The target is a DUF3850 domain-containing protein from Spirosoma, and the sequence used may be a single domain of it: MPEPTPKPRHKLKCLPEFFQEVKAGYKGFECRLNDRNYQVGDELLLEEWSEESGYSGDSVLVDVAYVLPGGQFGIEPGYCVMSIVWSINLDFNKFLYEEGPEHEDGFPITTFCG

Its binding site spans helices, strands and loops, mixing aromatic and aliphatic side chains with charged groups and accessible backbone. The starting design is a 74-residue minibinder that meets this site with two helices: GKLERITRFYSEQEARIIRDYEERLAVSAERFAASTSPAERRHILRVAENNLEYRDLMLAVNTRGFIAAYLANQ

The two are predicted to dock like this:
């Protein structure tokens, strides 16, 4: 039985005004060139970045919940609009990944699929 | 030992979850106070409620993670 393929995590620069809207819970989408073949279930690590200051050091992790391909509704072909929701997986597993227990793979409580 | 490190990790994660929510709530409170539109105010309250539900979900996931890690190392 093959193991499930890990979902890709895409790091994306996000301008401060749009980043803050996602972080505060008011902006639920990203419109991007689909150069990475985004799929539902992929993770986006949105990193706050500006031309003047570079990376602020702040970020938000989101899951891609839906992908609207471009070439329709005035959206340029090659682009897409993705609906996004906050992820629940990254912060839970930090101990297991960065400082995790020495013995076996810890026990992430990823409840369900169910 | 290991149990103290596990406890510290999940305690620090809990604090971060709470702090992140408090930051989101501060934004909603500021926007609510600045708004004069009843429809906009209703939306701000809905966002605040969604953010609270997310906080509660993350706290529950964190607590279950702590319990599992603690029991596995007991």
């Amino acid at each position: 039985m093959p193991e499930p393929t890990p979902k890709p995590r895409h790091k994306l620069k996000c301008l401060p005004e749009f980043f803050q809207e996602v972080k505060a819970g008011y902006k639920g989408f990203e419109c991007r060139l689909n150069d990475r073949n985004y799929q539902v279930g992929d993770e986006l690590l949105l990193e706050e970045w500006s031309e003047e200051s570079g990376y602020s050091g702040d970020s938000v992790l989101v899951d891609v919940a839906y992908v609207l391909p471009g070439g329709q509704f005035g959206i340029e072909p090659g682009y897409c609009v993705m609906s996004i929701v906050w992820s629940i997986n990254l912060d839970f597993n930090k101990f297991l990944y960065e400082e995790g227990p020495e013995h076996e793979d810890g026990f992430p409580i990823t409840t369900f699929c169910g | 030992g290991k149990l103290e490190r596990i406890t510290r990790f999940y305690s620090e994660q809990e604090a971060r979850i709470i702090r992140d929510y408090e930051e989101r709530l501060a934004v909603s409170a500021e926007r609510f106070a600045a708004s004069t539109s009843p429809a906009e105010r209703r939306h701000i309250l809905r966002v605040a409620e969604n953010n609270l539900e997310y906080r509660d979900l993350m706290l529950a996931v964190n607590t279950r993670g702590f319990i599992a890690a603690y029991l596995a190392n007991q």

Target residues at the site include Glu21, Lys23 to Tyr26, and the stretch from Trp86 to Leu96. All structures and outcomes here come from computational prediction, not measurement. Each variant is made from the best design so far, the parent, and its mutations are carried forward only if it scores above that parent.

Problem. Binder Phe9, in helix 1, rests against target Lys94 and Phe95. What does F9E do?

Solution. Predicted binding is about the same. Glu9 finds no lasting partner, the pose shifts, and binder Ile6 leaves target Phe95. These contacts appear dispensable in the starting design.

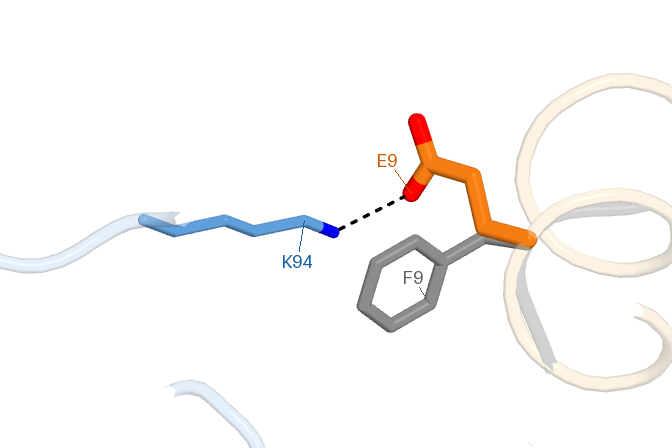
F9E near target Lys94, with the old binder laid onto the new pose, the old side chain gray, the new one orange and the target blue. In every panel, a dashed line is a polar contact in that particular model; the text follows the consensus of the predictions, so the two can differ.

Problem. In helix 1, binder Arg24 hydrogen-bonds to the backbone of target Lys23 and lies against Trp86. Binder Arg31 forms a salt bridge with target Glu21 and touches Tyr26. How do R24K and R31E fare together?

Solution. The pair is strongly disfavored by the calculation, and the binder cannot be placed reliably. Glu31 may repel target Glu21, and lysine may not reproduce arginine's hydrogen bond, but the two effects cannot be separated.

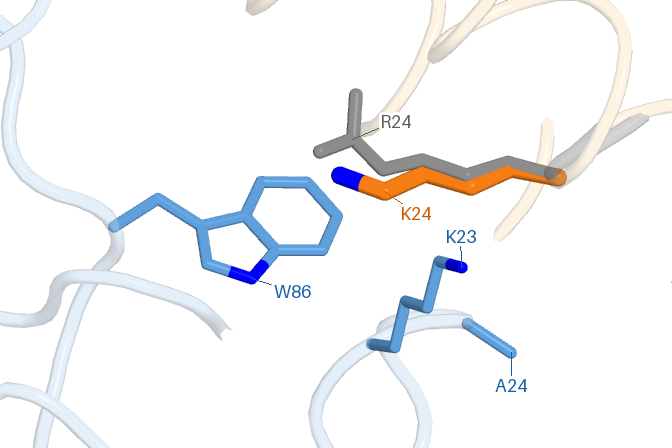
R24K laid onto the parent's pose, with target Lys23, Ala24 and Trp86.

Problem. Binder Ala68, in helix 2, has no consistent contact with the target. What follows from A68L?

Solution. The variant scores about level with the parent. Leu68 makes no persistent contact either, so the added bulk probably goes unused.

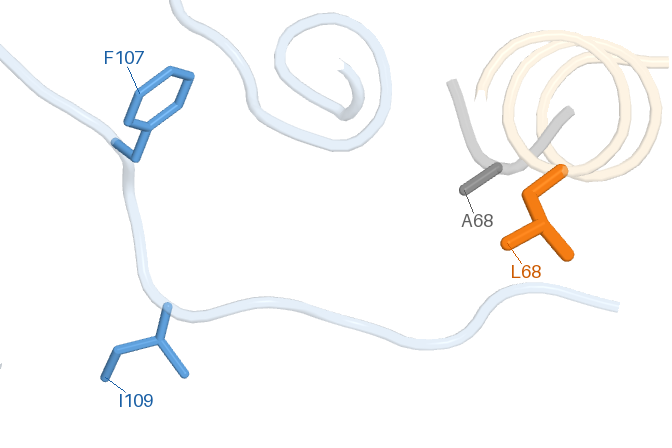
A68L with target Phe107 and Ile109.

Problem. Binder Ile44, in helix 2, only grazes target Tyr26. What happens with I44R?

Solution. Predicted binding is far weaker, and the pose becomes uncertain. So light a contact does not explain this. Perhaps isoleucine supports the binder's own fold, or a long, charged side chain fits poorly here.

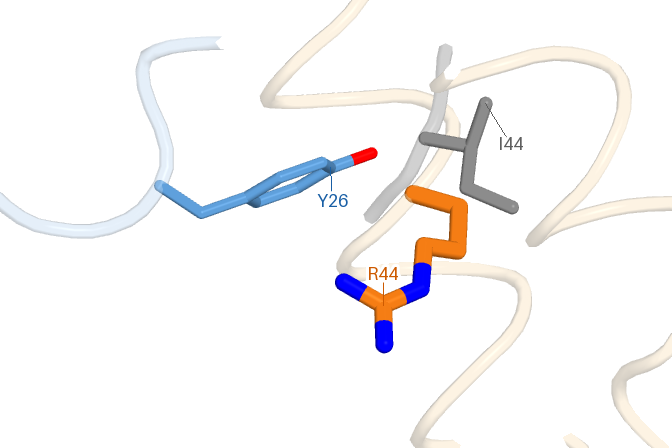
I44R beside target Tyr26.

Problem. Binder Gln13, in helix 1, brushes target Asp91 and Phe92, while binder Met58, in helix 2, sits against target Ile88. What do Q13Y and M58H do together?

Solution. They are predicted to stabilize the complex, and this variant becomes the parent. Tyr13 nestles against target Leu90, Phe92 and Phe95. His58 touches target Ile88 and Leu90 and hydrogen-bonds to the backbone of Ser87.

The pose also shifts. Binder Phe9, Arg16 and Arg24 gain packing with target Leu96, Phe95 and Lys23, respectively. Binder Ile6 leaves target Phe95, binder Arg24 leaves target Trp86, and binder Tyr54 loses its hydrogen bond to target Ser87. Fuller coverage of the hydrophobic patch is a plausible reason for the gain, though neither mutation can take the credit alone.

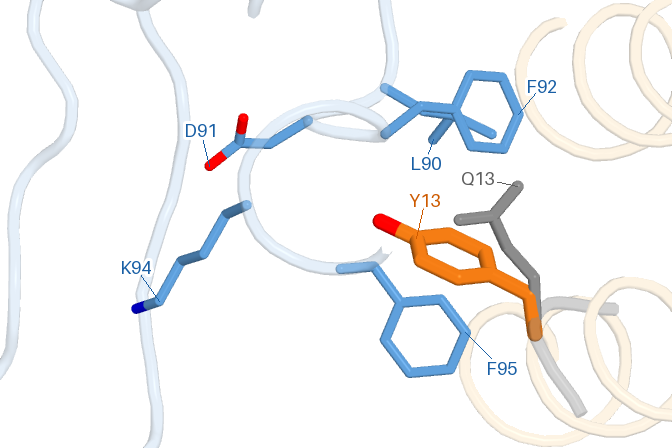
Q13Y with target Leu90, Asp91, Phe92, Lys94 and Phe95.

Problem. Binder Arg16, in helix 1, now lies against target Phe95. What is the effect of R16Y?

Solution. The variant is a better predicted binder and takes over as parent. Tyr16 keeps the contact with target Phe95 and adds both packing and a hydrogen bond with Lys94. A neutral ring bearing a hydroxyl probably suits a neighboring lysine better than another positive charge does.

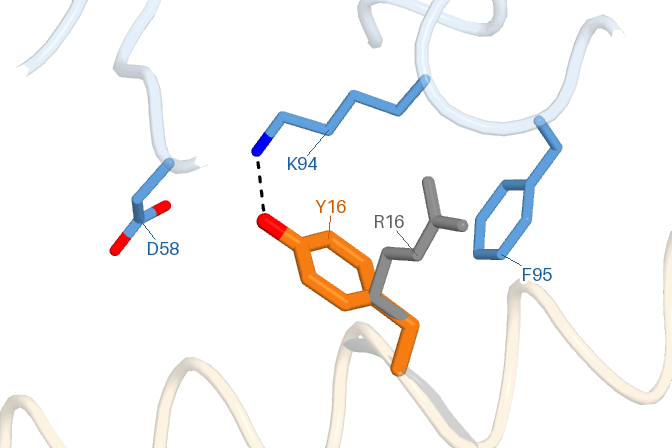
R16Y with target Asp58, Lys94 and Phe95, the old binder laid onto the new pose.

Problem. Binder Val47, in helix 2, fits against target Gly25 and Tyr26. How does V47S compare?

Solution. It scores far below the parent, with no dependable pose. Small, polar serine likely cannot replace the nonpolar surface that valine offers this loop.

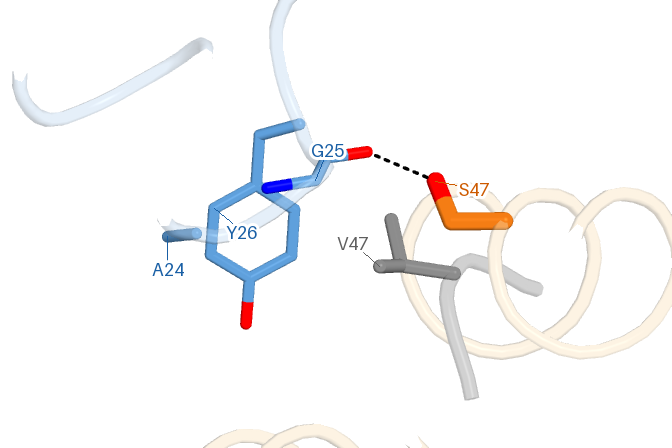
V47S with target Ala24, Gly25 and Tyr26.

Problem. Binder Arg24 runs alongside target Lys23 and hydrogen-bonds to its backbone. What does R24L do?

Solution. It is predicted to destabilize the complex greatly. Leu24 still touches target Lys23, but its side chain cannot form the hydrogen bond. Binder Glu23 also loses its salt bridge to target Lys23, binder Val27 its contact with target Ala24, and binder Tyr54 its bond to the backbone of target Trp86. Arginine seems to hold the surrounding interface in register.

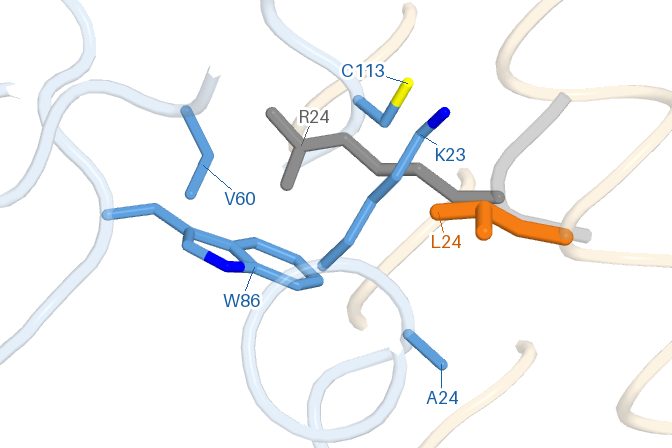
R24L with target Lys23, Ala24, Val60 and Trp86.

Problem. Binder Ser28, in helix 1, hydrogen-bonds to target Tyr26. What comes of S28W?

Solution. This is a much poorer predicted binder, and its placement is unresolved. Tryptophan removes the hydroxyl and is probably too large for the space beside the target's ring.

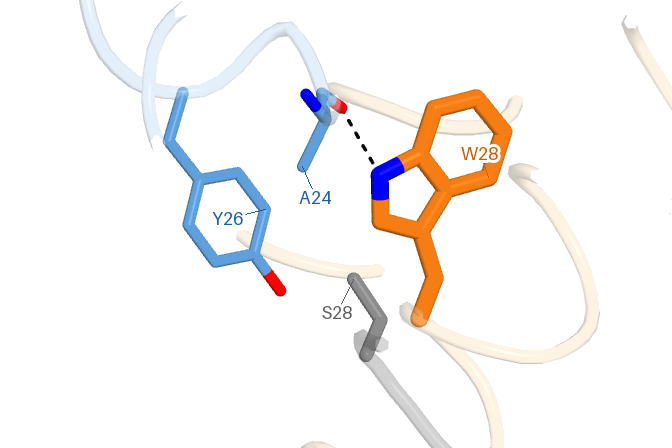
S28W with target Ala24 and Tyr26.

Problem. Binder Asn51, in helix 2, hydrogen-bonds to the backbone of target Ala24 and touches Trp86. How does N51L fare?

Solution. Predicted binding is stronger, and the mutation is kept. Leu51 stays against target Trp86, although the hydrogen bond goes, as does the salt bridge from binder Glu23 to target Lys23. Leucine is cheaper to bury than an amide, which may outweigh those losses beside a tryptophan.

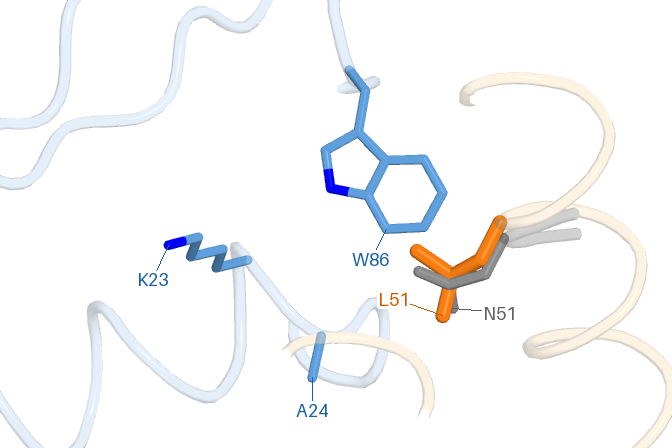
N51L with target Lys23, Ala24 and Trp86.

Problem. Binder Ile6, in helix 1, now contacts target Phe107, and binder Arg31 still pairs with target Glu21 and leans on Tyr26. What about I6L with R31F?

Solution. The variant scores far below the parent and yields no trustworthy pose. Phenylalanine cannot form the salt bridge, which is a likely cause, but I6L may contribute.

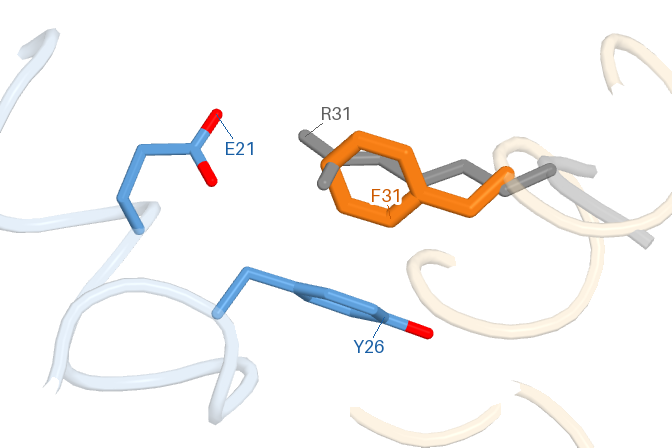
R31F laid onto the parent's pose, with target Glu21 and Tyr26.

Problem. Binder Asp20, in helix 1, forms a salt bridge with target Lys23 but also sits near the like charge of target Asp58. Which way does D20S go?

Solution. Predicted binding is weaker. Ser20 hardly reaches target Lys23, and binder Tyr10 and Ile17 lose contact with target Phe92 and Leu90, respectively. The salt bridge is apparently worth more than relief from the repulsion.

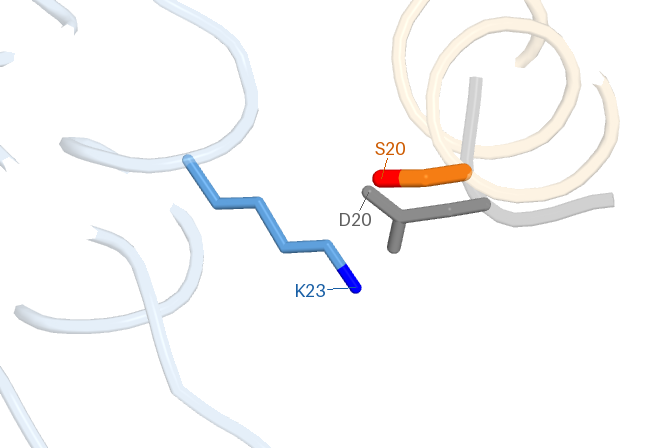
D20S beside target Lys23.

Problem. Binder Gly65, in helix 2, has no regular partner on the target. What does G65Q change?

Solution. Predicted binding is essentially unchanged, so the parent stays. Gln65 reaches target Phe92, while binder Glu12 loses contact with target Phe95. The gain and loss may offset each other.

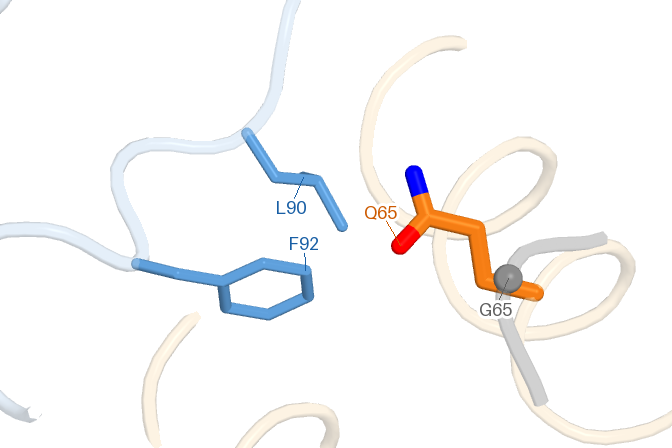
G65Q with target Leu90 and Phe92.

Problem. Binder Leu51 and Tyr54, in helix 2, both lie against target Trp86, and the tyrosine also hydrogen-bonds to its backbone. What do L51V and Y54L do together?

Solution. They are disfavored by the calculation. Both new residues touch target Trp86, and Leu54 also reaches Ile88. However, the tyrosine's hydrogen bond is gone, as is the one from binder Arg24 to target Lys23. Those losses may explain the result, though neither mutation is isolated.

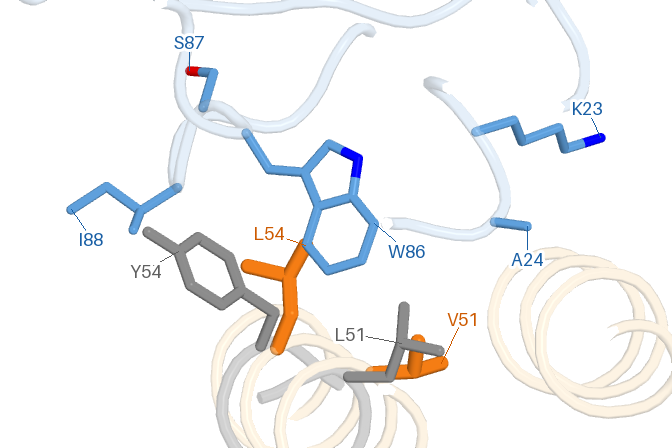
L51V and Y54L with target Lys23, Ala24, Trp86, Ser87 and Ile88.

Problem. Binder Tyr10, in helix 1, contacts target Phe92 and Phe107, while binder Ile44 skims target Tyr26. How do Y10I and I44Y fare?

Solution. Predicted binding is much weaker, and no clear pose emerges. Lost aromatic packing at position 10 could be responsible, as could crowding at position 44, where arginine also fares poorly.

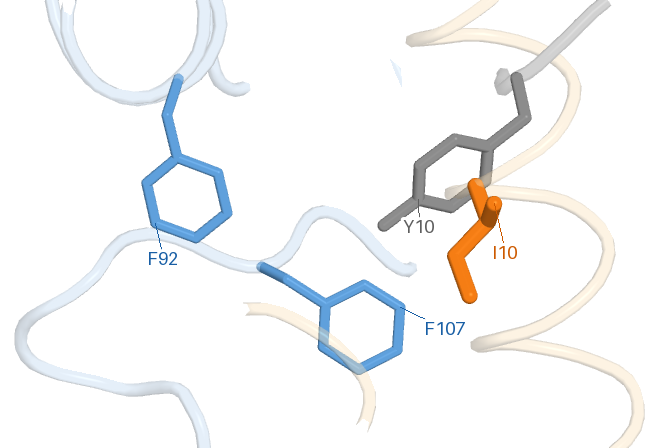
Y10I with target Phe92 and Phe107.

Problem. Binder Val27, in helix 1, sits against target Ala24 and Tyr26, and binder Val47 against target Gly25 and Tyr26. What follows from V27F with V47Q?

Solution. The pair is predicted to destabilize the complex severely, leaving the binder's position in doubt. Either mutation could be the cause. Taken with V47S, the result suggests that this surface prefers compact, nonpolar partners.

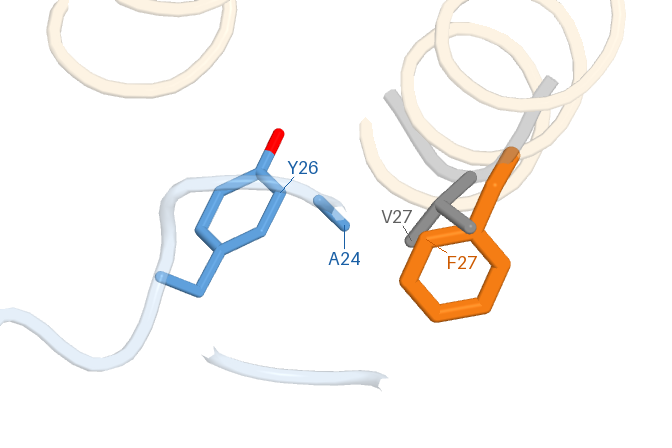
V27F laid onto the parent's pose, with target Ala24 and Tyr26.

Problem. Binder Tyr13 contacts target Leu90, Phe92 and Phe95, and in this parent hydrogen-bonds to the backbone of Asp91. What does Y13R do?

Solution. The variant is a poorer predicted binder. Arg13 reaches the same hydrophobic residues but lacks the backbone bond. Binder Tyr10 leaves target Phe92, and binder Tyr16 and Tyr54 lose their hydrogen bonds to target Lys94 and Trp86, respectively. A rigid ring probably organizes this region better than a flexible, charged chain.

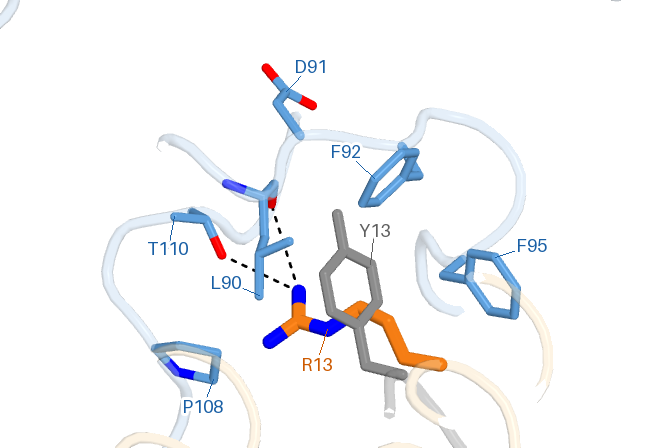
Y13R with target Leu90, Asp91, Phe92 and Phe95.

The best design overall carries Q13Y, R16Y, N51L and M58H. It is a far better predicted binder than the start, with a confidently modelled interface: GKLERITRFYSEYEAYIIRDYEERLAVSAERFAASTSPAERRHILRVAENLLEYRDLHLAVNTRGFIAAYLANQ

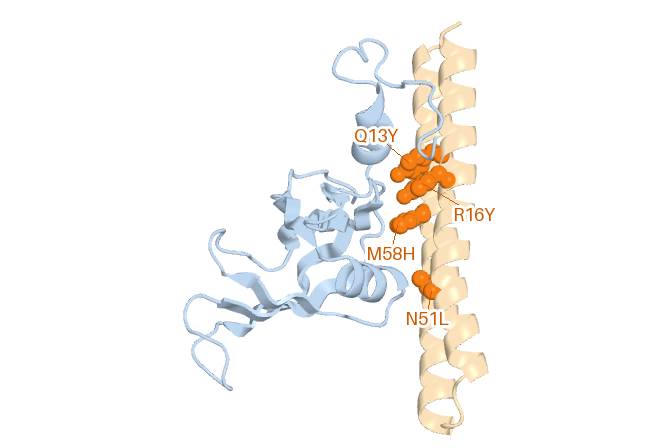
The final complex, with the target pale blue, the binder pale orange and the side chains that differ from the start as orange spheres.

What, then, does this target want? Around target Leu90, Phe92, Lys94 and Phe95, the predictions favor aromatic side chains that can also hydrogen-bond, as binder Tyr13 and Tyr16 do. Beside target Trp86, they favor leucine over asparagine at binder position 51. Binder Tyr54 and His58 combine packing with bonds to the target backbone, and binder Tyr10 covers target Phe92 and Phe107, though these three positions are changed only in pairs of mutations.

From target Glu21 to Tyr26, the predictions favor keeping a close fit: binder Asp20 for its salt bridge, Arg24 for its backbone bond, Ser28 for its small size and hydroxyl, and nonpolar Ile44 and Val47. Binder Val27 and Arg31 probably belong in this group, on the evidence of paired mutations. In this region, the calculations argue against adding bulk, making the nonpolar positions polar, or removing the charged side chains that engage the target.